# Single-residue changes in a minibinder against a Thermomonas nitroreductase family protein

The target was a nitroreductase family protein from Thermomonas sp.

Target sequence: MLTLADLDTRHSIPTRQLGEPGPSPTQLLRMLQTAVRVPDHGKRVPFRFLRIEGNARQALADAAAARLRQREPGVDTALEDKLRSRFTVPPVTVAIIARLGVDAKIPEVERFISASFTSLMLLLAAHAEGFGAQLLTGWISYDRPFLEDTLGLAADEQLIGTIAIGTPLIEVRDRVRPDAAELLSDWVPR

Starting binder sequence: VNLDDPEFEAEVFRLLNEAMREEYGADYPFNPEIDLALMRSFFEDHPDASIEDFIAFFFAEDDI

Here is the predicted structure of the unmutated complex.
């Protein structure tokens, strides 16, 4: 039985603290099968996933660092190396991709929202299986040359982010969360 | 800063562990190949930086 207490225990684990083993291919597919159980207006399935593991991790890390140097000539070597570690340290990374082609009935933003739900569901599925995970975004999620030339996204696809998954090497203390009472108000008729 | 001084390296790792315990309640499981490389790259780029500057760099999330 899923409880609020179970949900409250989920925390991001920094990517450099995610180690071996990662989810096996069967475990990852099982987690993704859970992750696709999201509200999806018109049942468009506006999402897909890329798995990055093994030797592909280094190749992606090198491509990301090369793109960073193109974007920012003179960027610190340390920043390039830190970016590489985002992809090389965790045993598995999953790119969450929104498919946003032309649709006469279902607005693009609603399809983007559905795709974004799968990222949260995957974080929960990883937690349920005893893995640590972290969703990261940043300039990689928006840089069309990287998305199209390296990740192979179509022009009408967007990257929601990347989820690194592995065995947590630390236990994370709960972080301070916003007070929900301060965020709730009644709608009143104008 | 002397990157070949083993006392410098030990102090960096001591402060990393302290920060990890404060933030996450755990010791940091060092990866010498990656963590030493990051440390060397940082201080080569920023030779006048403090160890605390490196710790902040190390734990900073580059983008969310």
């Amino acid at each position: 039985m899923l409880t609020l207490a179970d949900l409250d225990t989920r925390h991001s684990i920094p990517t450099r603290q995610l180690g071996e083993p990662g989810p096996s291919p069967t475990q990852l597919l099982r987690m993704l099968q859970t992750a696709v159980r999201v509200p999806d207006h018109g049942k468009r399935v506006p999402f897909r996933f890329l798995r990055i593991e093994g030797n592909a991790r280094q190749a992606l890390a090198d491509a990301a660092a090369a793109r960073l140097r193109q974007r920012e000539p003179g960027v610190d070597t340390a920043l390039e190396d830190k970016l590489r570690s985002r992809f090389t340290v965790p045993p598995v990374t999953v790119a969450i991709i929104a498919r946003l082609g032309v649709d006469a009935k279902i607005p693009e933003v609603e399809r983007f929202i559905s795709a974004s739900f799968t990222s949260l569901m995957l974080l929960l599925a990883a937690h349920a299986e005893g893995f640590g995970a972290q969703l990261l975004t940043g300039w990689i999620s928006y840089d069309r040359p990287f998305l199209e030339d390296t990740l192979g996204l179509a022009a009408d696809e967007q990257l929601i982010g990347t989820i690194a998954i592995g065995t947590p090497l630390i236990e994370v203390r709960d972080r301070v969360r916003p007070d929900a009472a301060e965020l709730l108000s009644d709608w009143v008729p104008r | 800063v002397n990157l070949d001084d083993p006392e410098f390296e030990a102090e960096v790792f001591r402060l990393l562990n302290e920060a990890m315990r404060e933030e996450y309640g755990a010791d940091y499981p060092f990866n010498p190949e990656i963590d030493l490389a990051l440390m060397r790259s940082f201080f080569e780029d920023h030779p006048d930086a403090s160890i605390e500057d490196f710790i902040a760099f190390f734990f900073a999330e580059d983008d969310i």

All structures and binding effects described here were computed, and none was measured.

## 1. Asp62Glu

Taken on its own, Asp62Glu appeared neutral for predicted binding. Asp62, in the binder's C-terminal tail, had formed a salt bridge with target Lys82, whereas the longer glutamate only grazed target Gly138 and Trp139. Small gains and losses elsewhere may have balanced out. The starting binder remained the template.

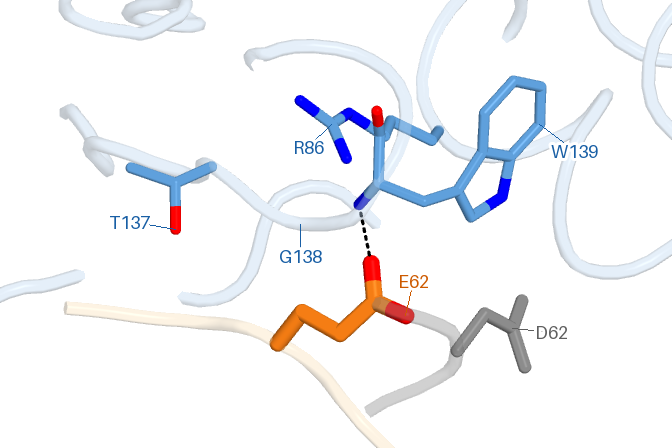
Asp62Glu near target Arg86, Thr137, Gly138 and Trp139, with the old binder overlaid on the new pose (old side chain gray, new orange, target blue). Throughout, dashed lines are the polar contacts of just the one model drawn; the text goes by what most predictions agree on, which may be fewer bonds.

## 2. Pro29Val

Provided Pro29Val was present, the binder's hold was predicted to tighten greatly. Proline, in the loop after helix 1, had rested against target Gln17 and Leu169. Valine kept the Leu169 contact and formed a backbone hydrogen bond to Gln17. Unlike proline, valine has a backbone NH to donate, which may explain the gain. This design became the template.

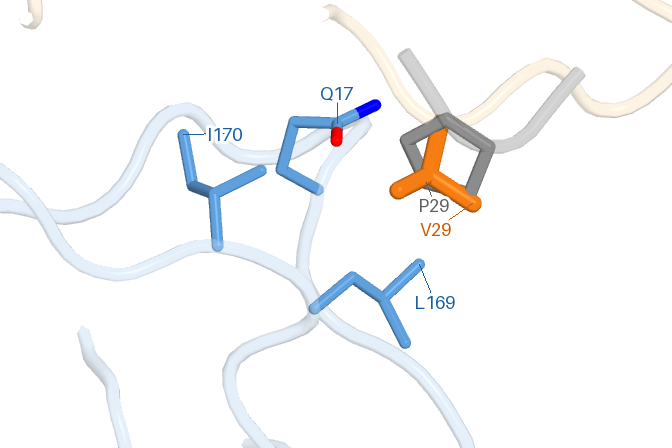
Pro29Val with target Gln17, Leu169 and Ile170.

## 3. Ala26Lys

The Ala26Lys variant's modelled engagement with the target faded sharply. Both side chains at this loop position touched target Ile170, and binder Tyr24 gained a contact with it, so the contacts did not explain the loss. A long, charged residue may be poorly suited to this hydrophobic spot. Ala26 was retained.

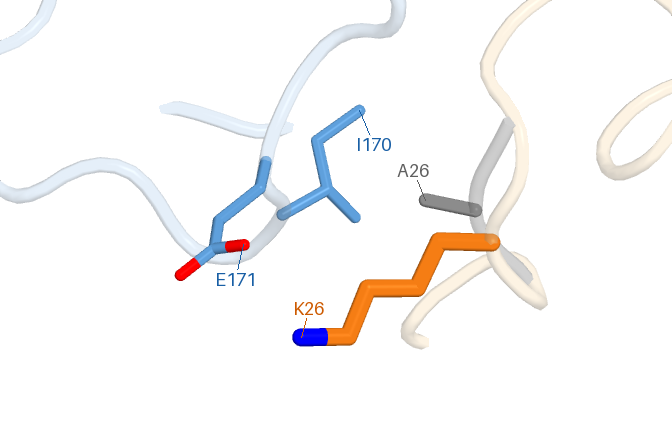
Ala26Lys with target Ile170 and Glu171.

## 4. Arg21Tyr

With Arg21Tyr, the predicted complex seemed more loosely bound. Arg21, in helix 1, had made a backbone hydrogen bond to target Arg173, which tyrosine scarcely reached. Binder Met20 gained a contact with target Gln17, suggesting a small shift of the helix that did not repay the lost bond. The template was unchanged.

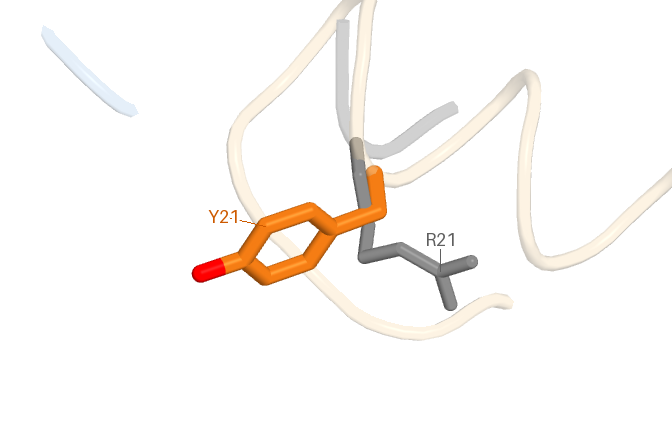
Arg21Tyr, with no target residue close enough to be drawn.

## 5. Tyr28His

Set against the template, the Tyr28His variant was expected to bind more weakly. The loop tyrosine had lain against target Gln17, and histidine hydrogen-bonded to that residue instead. The polar contact apparently could not replace the packing of the larger ring. Tyr28 was kept.

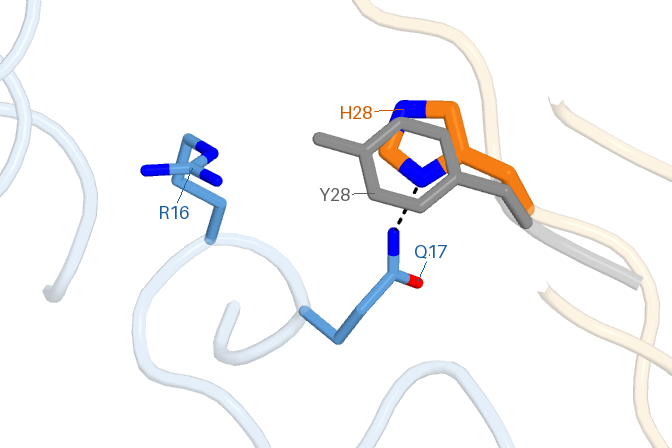
Tyr28His with target Arg16 and Gln17.

## 6. Phe58Arg

The binder bearing Phe58Arg underperformed the template in predicted binding. Phe58, in helix 3, had contacted target Arg16 through both packing and a backbone hydrogen bond. Arginine still touched Arg16, but its backbone bonded to target Lys82 instead. Repulsion between the two neighboring arginines was a plausible cause of the loss, and the change was discarded.

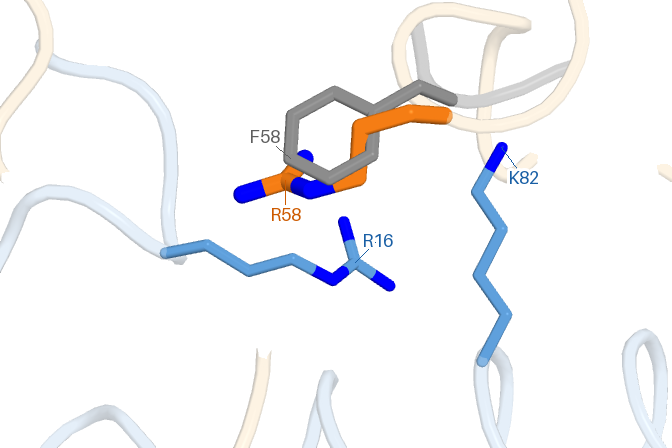
Phe58Arg with target Arg16 and Lys82.

## 7. Ile34His

In isolation, Ile34His appeared to leave computed binding about the same. Histidine preserved this helix 2 position's contact with target Val89, added one with Thr88 and made a backbone hydrogen bond to Arg16. Target Arg16 also gained a salt bridge with binder Asp35 but lost its bond to binder Phe58, so it may simply have exchanged partners. The template kept Ile34.

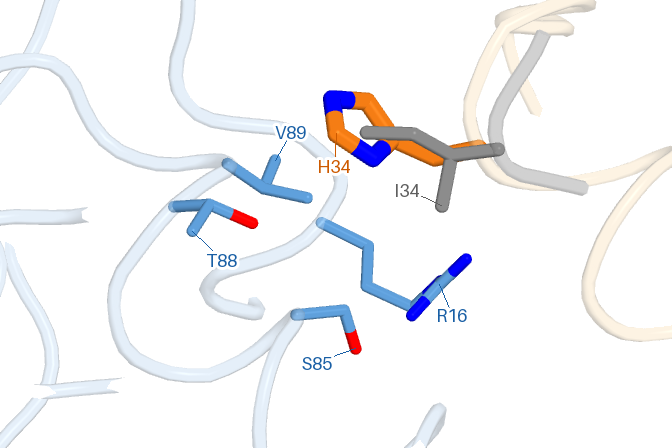
Ile34His with target Arg16, Ser85, Thr88 and Val89.

## 8. Ala26Tyr

Once Ala26Tyr was introduced, the binder's hold was predicted to loosen greatly. Alanine had sat against target Ile170, but the variant could not be placed reliably, leaving its contacts unknown. Together with the lysine result, this suggested little room for a large side chain here. The change was not kept.

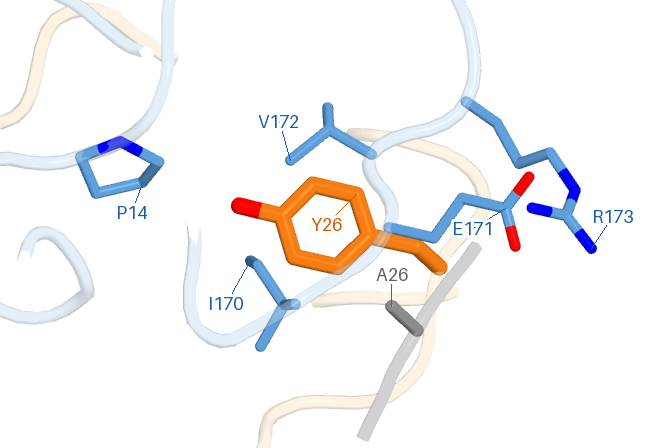
Ala26Tyr with target Pro14, Ile170, Glu171, Val172 and Arg173.

## 9. Leu38Tyr

The Leu38Tyr variant's predicted engagement fell steeply. Leu38, in helix 2, had nestled against target Ala78, Asp81 and Lys82. Tyrosine lost Ala78 and reached target Arg16, forming a hydrogen bond. Binder Ile34 lost its contact with target Val89, and binder Phe58 its bond to Arg16. The bulky ring may have displaced the helix. Leu38 was retained.

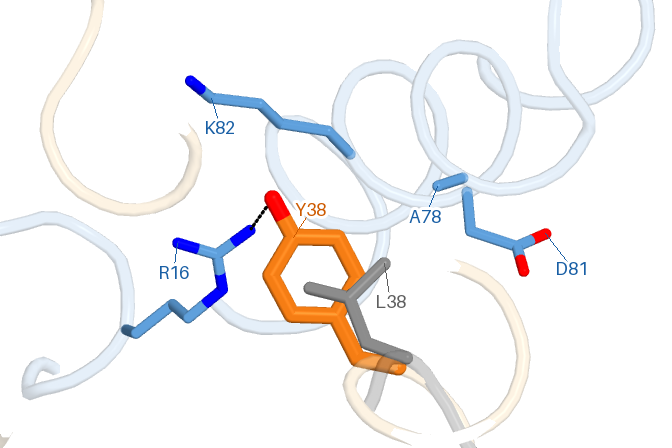
Leu38Tyr with target Arg16, Ala78, Asp81 and Lys82.

## 10. Leu38His

With Leu38His, the modelled complex seemed about as tightly bound as the template. Histidine gave up leucine's packing with target Ala78 and Lys82 but hydrogen-bonded to Arg16 and the Asp81 backbone. Binder Phe58 again lost its bond to Arg16, yet the contact between binder Ile34 and target Val89 survived. The smaller ring perhaps fitted where tyrosine could not. The template was unchanged.

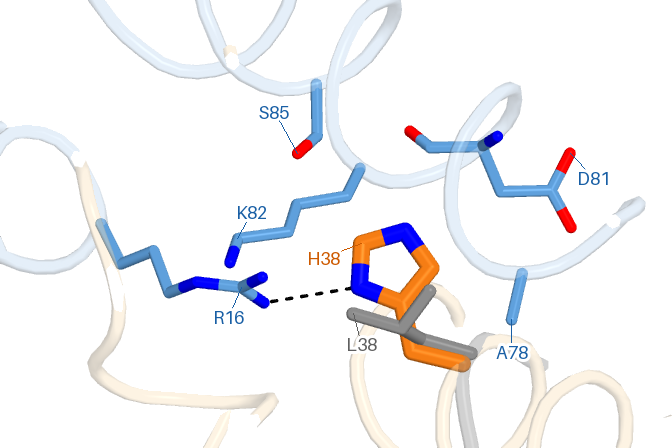
Leu38His with target Arg16, Ala78, Asp81, Lys82 and Ser85.

## 11. Ile34Asn

The Ile34Asn variant and the template were predicted to bind about equally. Like histidine, asparagine kept the contact with target Val89 and bonded through its backbone to Arg16. Binder Asp35 again paired with Arg16, while the backbone bond of binder Phe58 moved to target Lys82. Position 34 thus seemed tolerant of polar residues, but the change was not adopted.

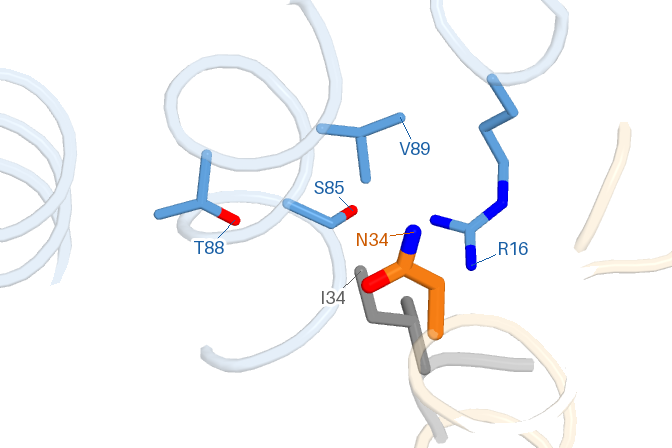
Ile34Asn with target Arg16, Ser85, Thr88 and Val89.

## 12. Tyr28Phe

The binder bearing Tyr28Phe fell short of the template in computed binding. Phenylalanine lay against target Gln17 as tyrosine had, so the contacts offered no explanation. The missing hydroxyl may have mattered for solvation or loop shape. Tyr28 stayed.

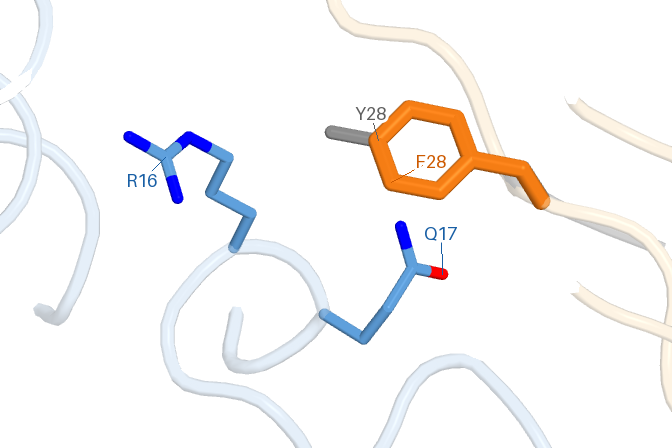
Tyr28Phe with target Arg16 and Gln17.

## 13. Met20Phe

By itself, Met20Phe appeared to favor predicted binding. Met20, in helix 1, had only brushed target Ile170, whereas phenylalanine packed against Pro14, Gln17 and Ile170. The broad, rigid ring probably covered this largely nonpolar patch better than the flexible methionine. This design, which also carried Val29, became the template.

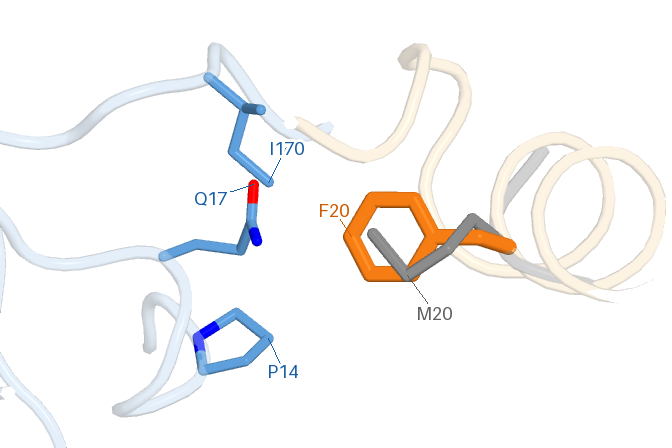
Met20Phe with target Pro14, Gln17 and Ile170.

## 14. Phe20Val

With Phe20Val in place, the binder's hold was expected to loosen greatly. Valine made no lasting contact where the ring had met target Pro14, Gln17 and Ile170. Binder Tyr24 gained a contact with Ile170, but binder Glu61 lost its hydrogen bond to target Gln134. The position evidently needed reach as well as hydrophobicity, and Phe20 was retained.

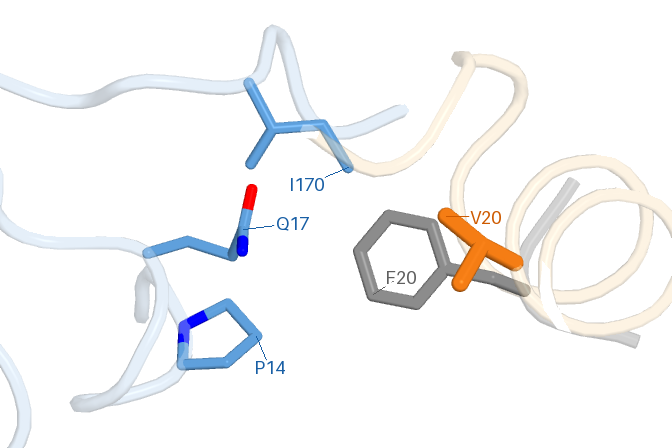
Phe20Val with target Pro14, Gln17 and Ile170.

## 15. Tyr28Asp

The Tyr28Asp variant's computed engagement weakened sharply. No dependable binding arrangement emerged, so its contacts could not be compared. A short, charged side chain presumably could not reproduce tyrosine's packing against target Gln17, consistent with the milder losses for the two alternative rings. The change was discarded.

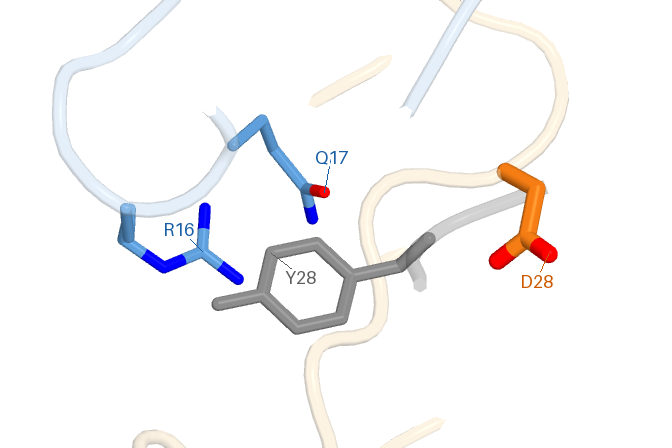
Tyr28Asp with target Arg16 and Gln17.

## 16. Phe59Trp

With Phe59Trp, the modelled complex seemed less tightly bound. Phe59, in helix 3, had made only glancing contact with target Arg16, and tryptophan merely skimmed Arg16 and Lys82. These contacts did not account for the loss, though the larger ring may have disturbed the binder's own packing. Phe59 was kept.

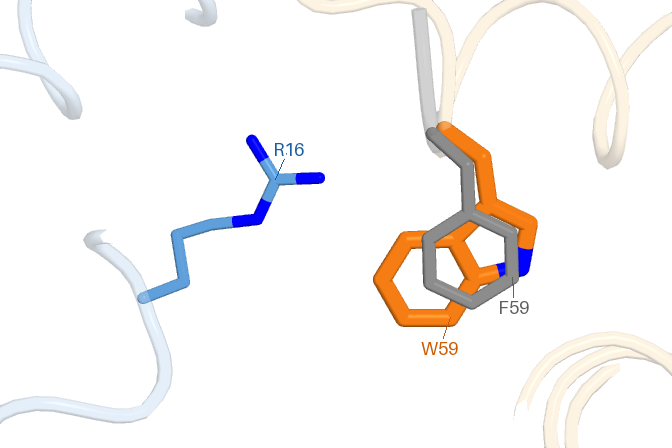
Phe59Trp with target Arg16.

## 17. Phe57Asp

Compared with the template, the Phe57Asp variant was predicted to bind more weakly. Phe57, in helix 3, had packed against target Ala78, Leu79 and Lys82. Aspartate kept the backbone hydrogen bond to Lys82 and added a salt bridge with it, but lost the packing. Neither the ion pair nor a new contact between binder Glu61 and target Leu136 appeared to compensate. Phe57 was retained.

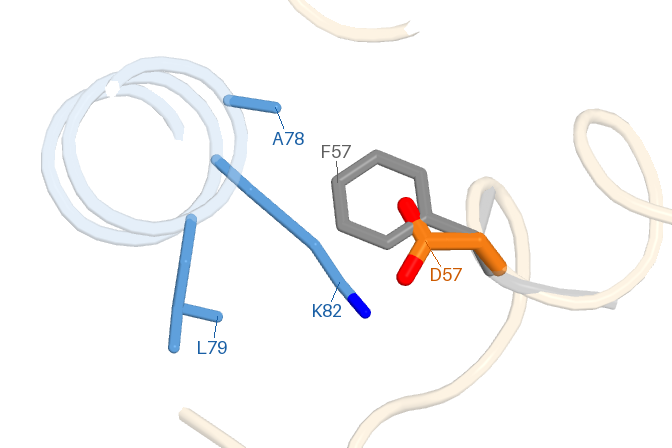
Phe57Asp with target Ala78, Leu79 and Lys82.

## Final design and target preferences

The best design was that of section 13, combining Pro29Val and Met20Phe. It was predicted to bind far better than the starting binder, and its interface was modelled with confidence.

Final binder sequence: VNLDDPEFEAEVFRLLNEAFREEYGADYVFNPEIDLALMRSFFEDHPDASIEDFIAFFFAEDDI

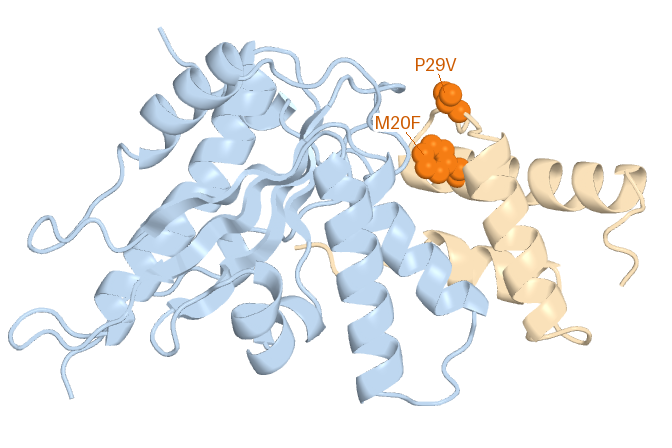
The final complex, with the target pale blue, the binder pale orange and the changed side chains as orange spheres.

At the target loops bearing Pro14, Gln17, Leu169 and Ile170, the predictions favored a large aromatic residue at binder position 20, a small one at 26 and tyrosine specifically at 28. At 29 they favored valine, which offered both nonpolar packing and a backbone able to bond with Gln17. Arginine was preferred to tyrosine at 21.

Around the target helix bearing Ala78, Leu79, Asp81 and Lys82, they favored phenylalanine at binder position 57 and a medium-sized leucine or histidine at 38, with phenylalanines at 58 and 59 near target Arg16. Positions 34 and 62 tolerated the changes tried. Untested polar contacts completed the interface, linking binder Glu22, Glu23 and Tyr24 to target Arg173 or Arg175, binder Ser41, Asp45 and His46 to the target's Asp76–Asp81 stretch, and binder Glu61 to target Gln134.

The predictions disfavored extra bulk at 26, 38 and 59, a short side chain at 20, and positive charge at 58 beside target Arg16. Trading aromatic packing for a hydrogen bond or salt bridge, as at 28 and 57, also lowered predicted binding.